The target is a bacterial HPt domain-containing protein.

Target sequence: MITIEKLNSFGADTTDGLERCFGNESLYLKLVTTIPEDSTFERLNQKIAEKNLDGAFEAAHALKGVLGNLSLTPLYEIAVEITELLRNRTQMDYSELLAKFFAKKDELGKLCAE

Starting minibinder: SAMSFSGLSEEEKEEYLREIREAARGFIEEALRHIDRERRNGASEREVRKILKRLDFLVSLIERVLAQ

All structures and outcomes here are computed rather than measured, with each effect drawn from comparing predicted interfaces.

## Mutant 1: A31->G

Binder A31, in helix 2, rests against target F22. If A31->G is tested, it should come out about level with the starting design, which remains the incumbent. Glycine only grazes F22, so the alanine methyl probably contributes little.

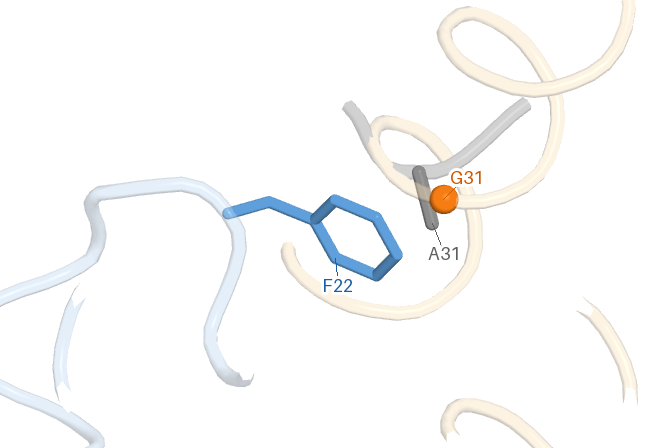
A31->G beside target F22, with the old side chain gray, the new one orange and target residues blue. In every panel, a dashed line is a polar contact in that particular model; a bond that most other predictions lack is treated as absent in the text.

## Mutant 2: A2->L

In the binder's N-terminal loop, A2 shares a backbone hydrogen bond with target A113. Introducing A2->L leaves predicted affinity essentially unchanged. Leucine loses that bond and just brushes target T33, suggesting the bond is dispensable.

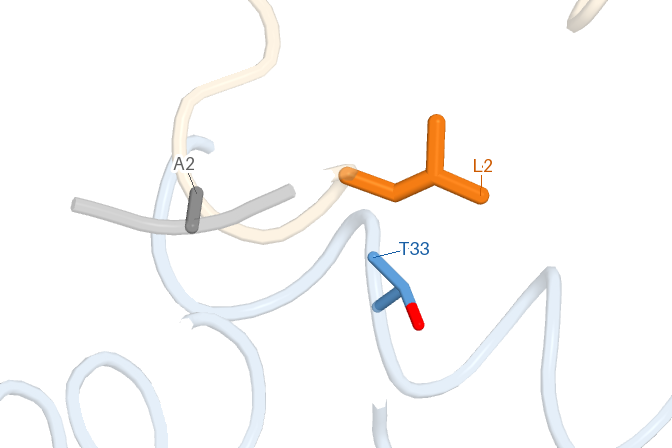
A2->L near target T33, with the old binder overlaid on the new pose.

## Mutant 3: I20->R/E30->M/L55->Y/L58->E

Binder I20 (helix 1) touches target K30, and E30 (helix 2) grazes target N24. In helix 3, L55 and L58 cover target F22, with L58 also reaching target C21. For this mutant, predicted affinity falls sharply relative to the incumbent. No reliable pose emerges. Putting a charge against the greasy C21/F22 patch is a plausible cause, but the edits cannot be separated.

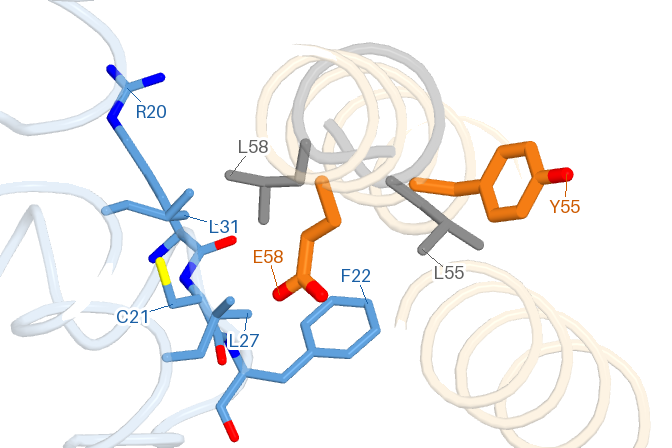
L58->E and L55->Y with target R20, C21, F22, L27 and L31.

## Mutant 4: F27->I

Binder F27, in helix 2, lies across target C21, F22 and L27. The computed verdict on F27->I is inconsequential. Isoleucine keeps target F22 and L27 and trades C21 for N24, so an aliphatic side chain apparently substitutes for the ring.

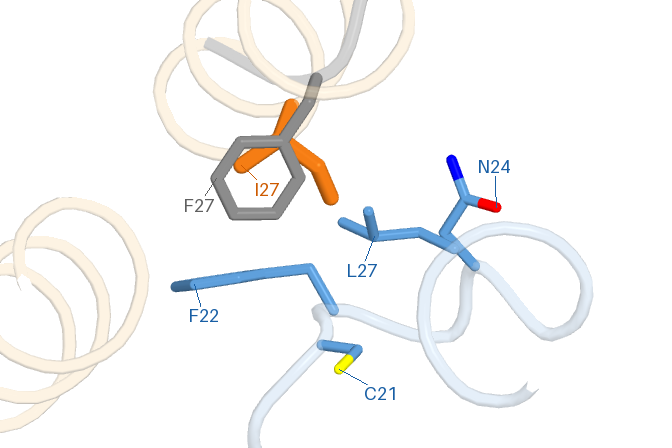
F27->I among target C21, F22, N24 and L27.

## Mutant 5: A2->S/M3->F/L32->R

Binder A2 bonds to target A113, M3 grazes it, and L32 in helix 2 has no stable partner. Carrying these edits, the binder is expected to attach about as firmly as the incumbent. Only F3 reaches the target, lightly at E37, which may be why little changes.

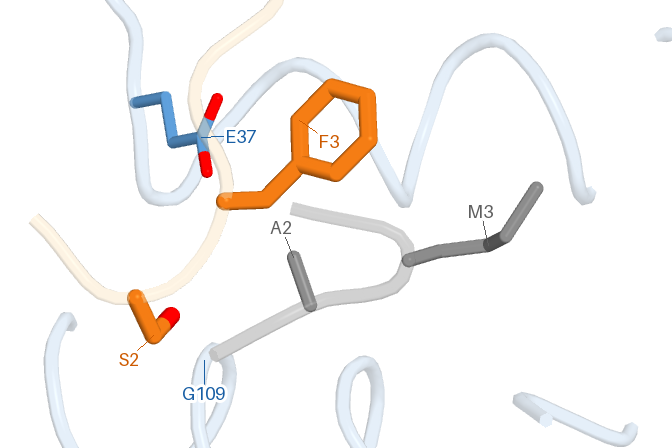
M3->F and A2->S with target E37 and G109, the old binder overlaid on the new pose.

## Mutant 6: A31->V

This edit enlarges the helix 2 alanine facing target F22. If A31->V is tested, it should come out far ahead, and it becomes the incumbent. Valine still meets F22, binder R54 joins it there, and binder L61 gains target N69, while helix 1 loses some contacts. The branched side chain may seat the helices better around F22 in this pose.

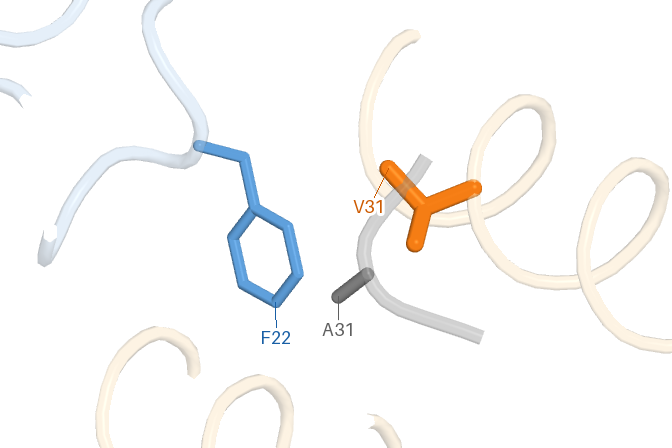
A31->V beside target F22.

## Mutant 7: F27->A/R54->Q/L61->F/I62->L

Binder F27 touches target F22 and N24. In helix 3, R54 meets target F22 and bonds to the target's E19 backbone, L61 contacts target L31, N69 and L70, and I62 shares that L31. Introducing these edits greatly decreases predicted affinity. A27 and L62 make only glancing contact, although Q54 keeps F22 and F61 sits among target L31, I35, V66 and L70. Lost packing at 27 and 62 could be responsible.

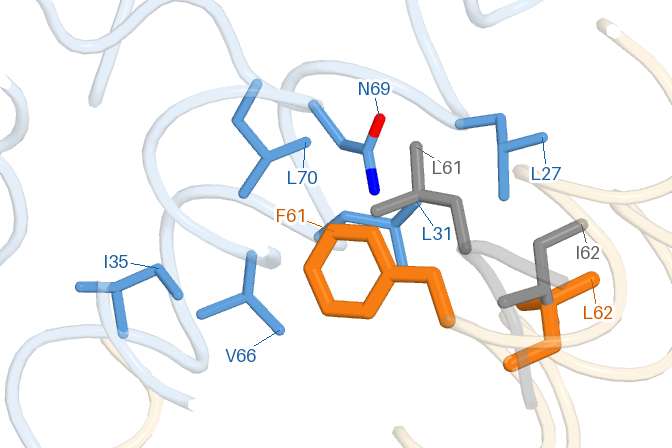
L61->F and I62->L with target L27, L31, I35, V66, N69 and L70.

## Mutant 8: F5->H/L58->V/L61->H/R64->N

Binder loop residue F5 has no stable partner. Along helix 3, L58 covers target C21 and F22, L61 meets target L31, N69 and L70, and R64 pairs with target D38 and touches V66. For this mutant, modelled affinity falls steeply, and no dependable pose remains. Polar histidine in a hydrophobic patch and removal of the salt bridge may both contribute.

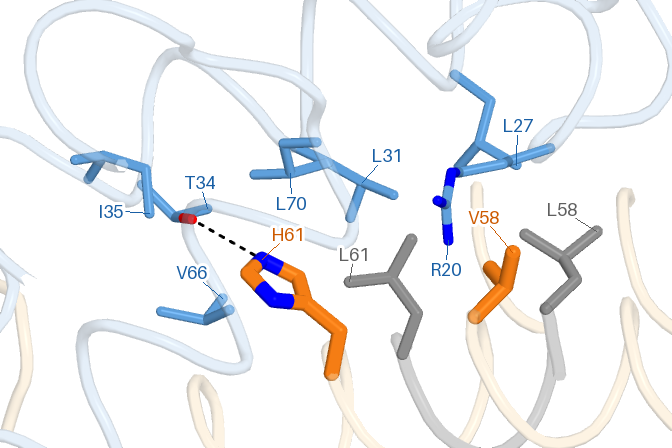
L61->H and L58->V with target residues including L27, L31, V66 and L70.

## Mutant 9: M3->F/Y16->F/R54->T/L55->F

Binder M3 grazes target T33, and Y16 in helix 1 hydrogen-bonds to it. Binder R54 and L55 lean on target F22, with R54 also bonding to the target's E19 backbone. The computed verdict is strongly detrimental. The pose shifts: F16 spreads over target K30, T33 and T34, T54 moves to target R20, and F55 holds F22 while binder L58 loses it. Disturbed packing around F22 is one possible explanation.

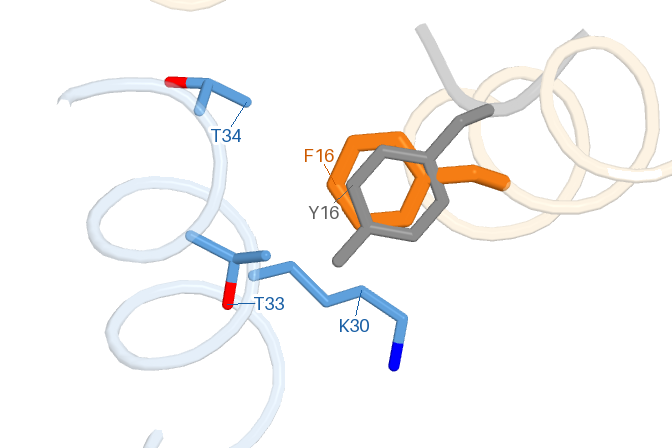
Y16->F with target K30, T33 and T34.

## Mutant 10: S4->N

Binder S4, in the N-terminal loop, has no persistent contact in the incumbent. Carrying S4->N, the binder is predicted to attach more firmly, so the edit is kept. Asparagine settles against target A113, perhaps steadying the loop.

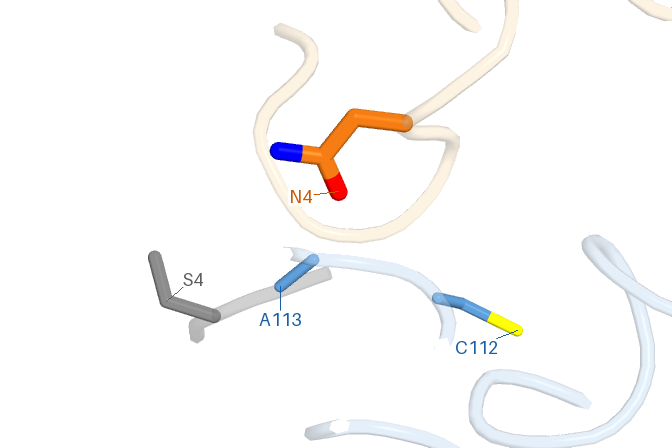
S4->N near target C112 and A113, with the old binder overlaid on the new pose.

## Mutant 11: S6->H/Y16->N/L55->V/L61->G

Binder loop residue S6 touches target E37, Y16 engages target K30 and T33, L55 covers target F22, and L61 meets target L31, N69 and L70. If this mutant is tested, it should come out far behind the incumbent. It cannot be placed with confidence, probably because shrinking three large side chains strips packing from helices 1 and 3.

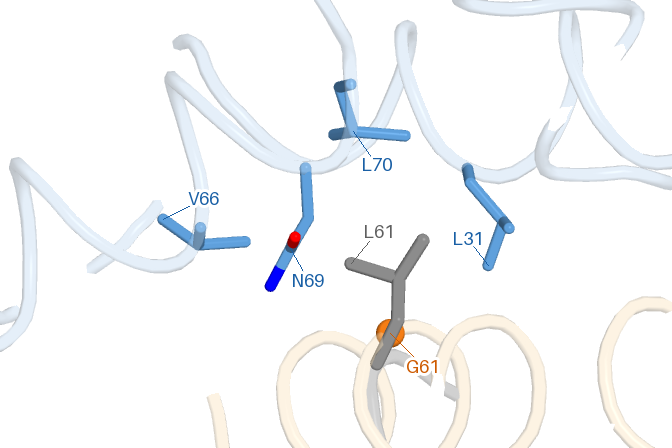
L61->G with target L31, V66, N69 and L70, the mutant overlaid on the earlier pose.

## Mutant 12: M3->F

Binder M3 only skims target T33 from the loop. Introducing M3->F alone decreases predicted affinity. Phenylalanine skims target C112 instead, and these faint contacts do not explain the loss.

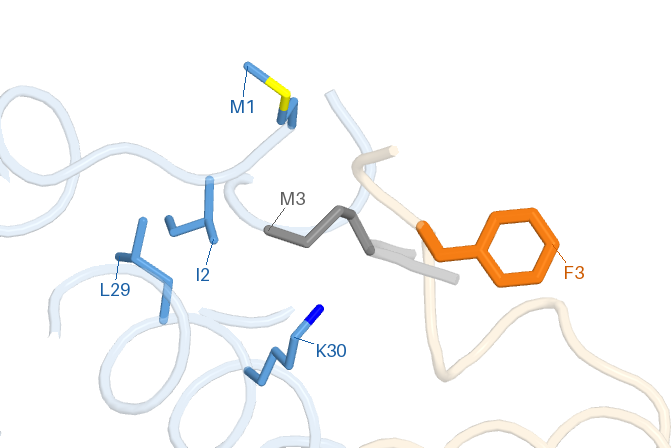
M3->F with target M1, I2, L29 and K30.

## Mutant 13: M3->F/Y16->F/V31->G

Binder M3 grazes target T33, Y16 bonds to T33 and leans on target K30, and V31 meets target F22. For this mutant, predicted affinity rises, and all three edits enter the incumbent.

The pose shifts. F3 now lies on target T34, E37 and D38, and the backbone of binder S1 and A2 bonds to target S39. F16 covers K30 and T34, while G31 hardly reaches F22. Since M3->F alone is unfavorable, its effect depends on context. The shift may give the loop a docking site and make valine's bulk less important.

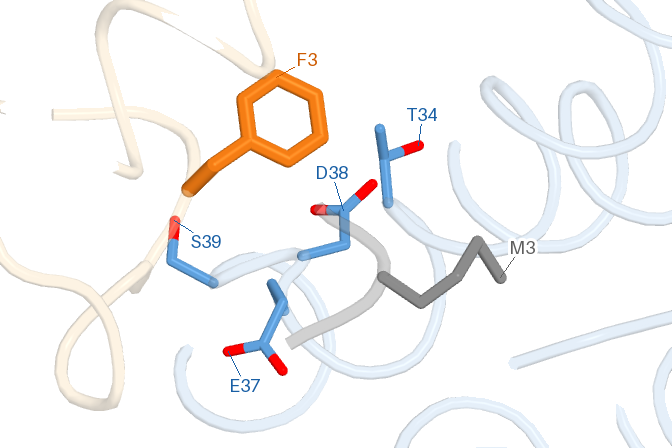
M3->F with target T34, E37, D38 and S39, the old binder overlaid on the new pose.

## Mutant 14: S9->T/I20->V/R54->S/L61->Y

Binder loop residue S9 has no stable partner, and I20 touches target K30. R54 now presses against the likewise positive target R20, and L61 contacts target L31, V66 and L70. The computed verdict is beneficial, making this the incumbent.

T9 stays free and V20 keeps K30. S54 hydrogen-bonds to target R20 and N69, Y61 keeps L31 and V66 while bonding to target T34, and binder L58 gains N69. Relieved repulsion and the new hydrogen bonds are likely contributors, though no edit is isolated.

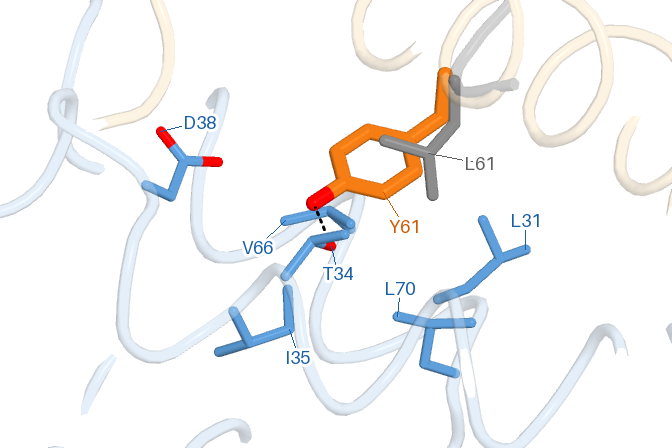
L61->Y among target L31, T34, I35, D38, V66 and L70.

## Mutant 15: A24->G/I51->V/S54->D/Y61->L

Binder A24 (helix 1) and I51 (helix 3) graze target L27 and F22, respectively. S54 bonds to target R20 and N69, and Y61 to target T34. Carrying these edits, the binder is expected to attach much less firmly, even though D54 forms a salt bridge with R20 and V51 meets F22. The missing bonds to N69 and T34 may matter more, and glycine could loosen helix 1.

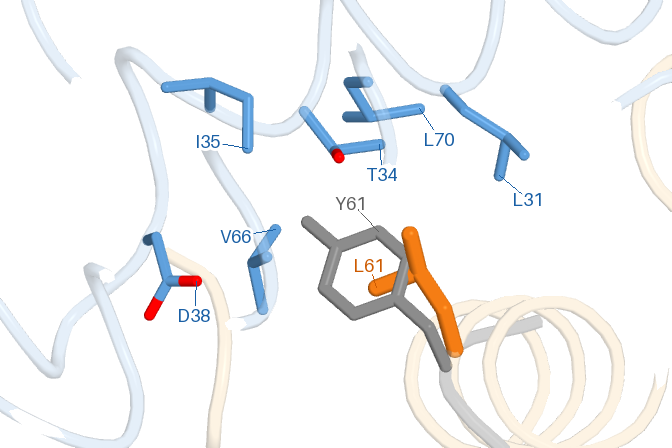
Y61->L among target L31, T34, I35, D38, V66 and L70.

## Mutant 16: F16->Y

Binder F16, in helix 1, rests on target K30 and T34. If F16->Y is tested, it should come out behind the incumbent. Tyrosine bonds to target T33 and the T34 backbone, but both it and binder A23 lose K30. In this pose, packing along the lysine seems worth more than the added hydrogen bonds.

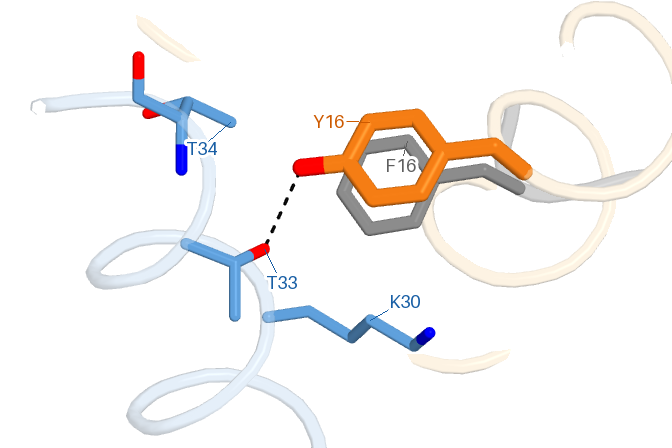
F16->Y with target K30, T33 and T34.

## Mutant 17: F57->I

Binder F57, in helix 3, covers target G65, V66 and N69. Introducing F57->I leaves predicted affinity about the same, so F57 stays. Isoleucine loses V66, but binder L58 gains target L70 and Y61 adds packing against target T34 and I35, which may compensate.

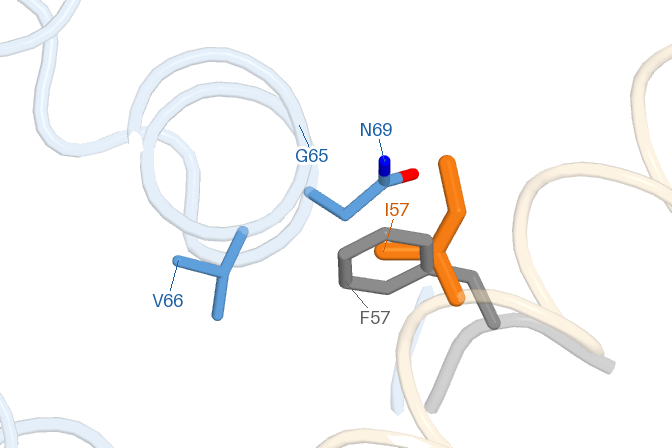
F57->I beside target G65, V66 and N69.

## Mutant 18: F5->N/F27->V/F57->N/R64->Y

Binder F5 holds target E37, F27 covers target C21, F22 and L27, F57 spans target G65, V66 and N69, and R64 pairs with target D38. For this mutant, predicted affinity falls far below the incumbent's. Both new asparagines scarcely reach the target, V27 trades C21 for target N24, and Y64 meets D38 with a hydrogen bond in place of the salt bridge. The loop also loses backbone bonds, so the damage is probably spread across several sites.

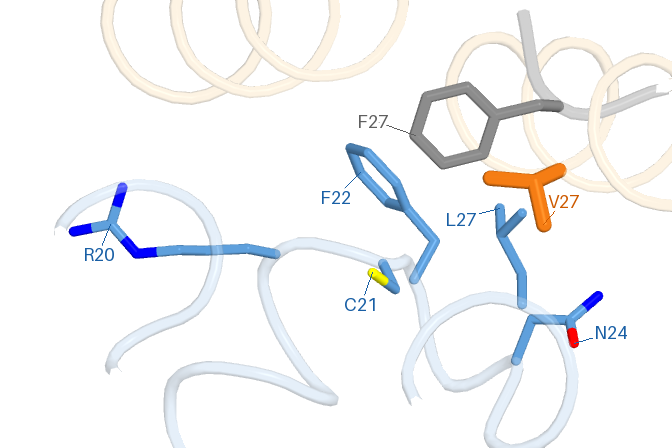
F27->V with target R20, C21, F22, N24 and L27.

## What the target wants

The best design is mutant 14, predicted to bind far better than the start: SAFNFSGLTEEEKEEFLREVREAARGFIEEGLRHIDRERRNGASEREVRKILKSLDFLVSYIERVLAQ

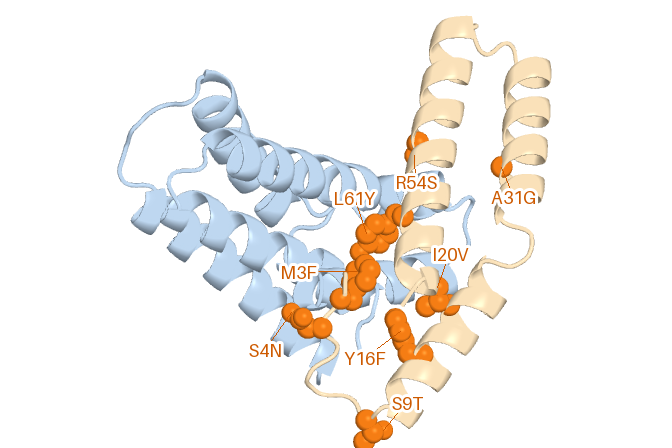
The final complex, with the target pale blue, the binder pale orange and side chains that differ from the start as orange spheres.

It carries M3->F/S4->N/S9->T/Y16->F/I20->V/A31->G/R54->S/L61->Y.

The predictions favor hydrophobic coverage of two target patches: binder 27 and 55 around target F22, and binder 57, 61 and 62 across target L27, L31 and V66, with binder L58 between them. Isoleucine serves about as well as phenylalanine at 27 or 57. Valine at binder 31 helps greatly in the early pose, though the final design has glycine.

Around that core, the favored binder has small, neutral S54 bonding to target R20 and N69, Y61 bonding to target T34, and E19 and R64 pairing with target K30 and D38. Its final pose prefers phenylalanine at 16, and the loop docks along target E37 to S39 through F3, F5 and backbone bonds.

The predictions disfavor shrinking several core side chains together or making them charged or strongly polar, although those warnings all come from combined edits. They also favor preserving existing packing over trading it for an extra hydrogen bond.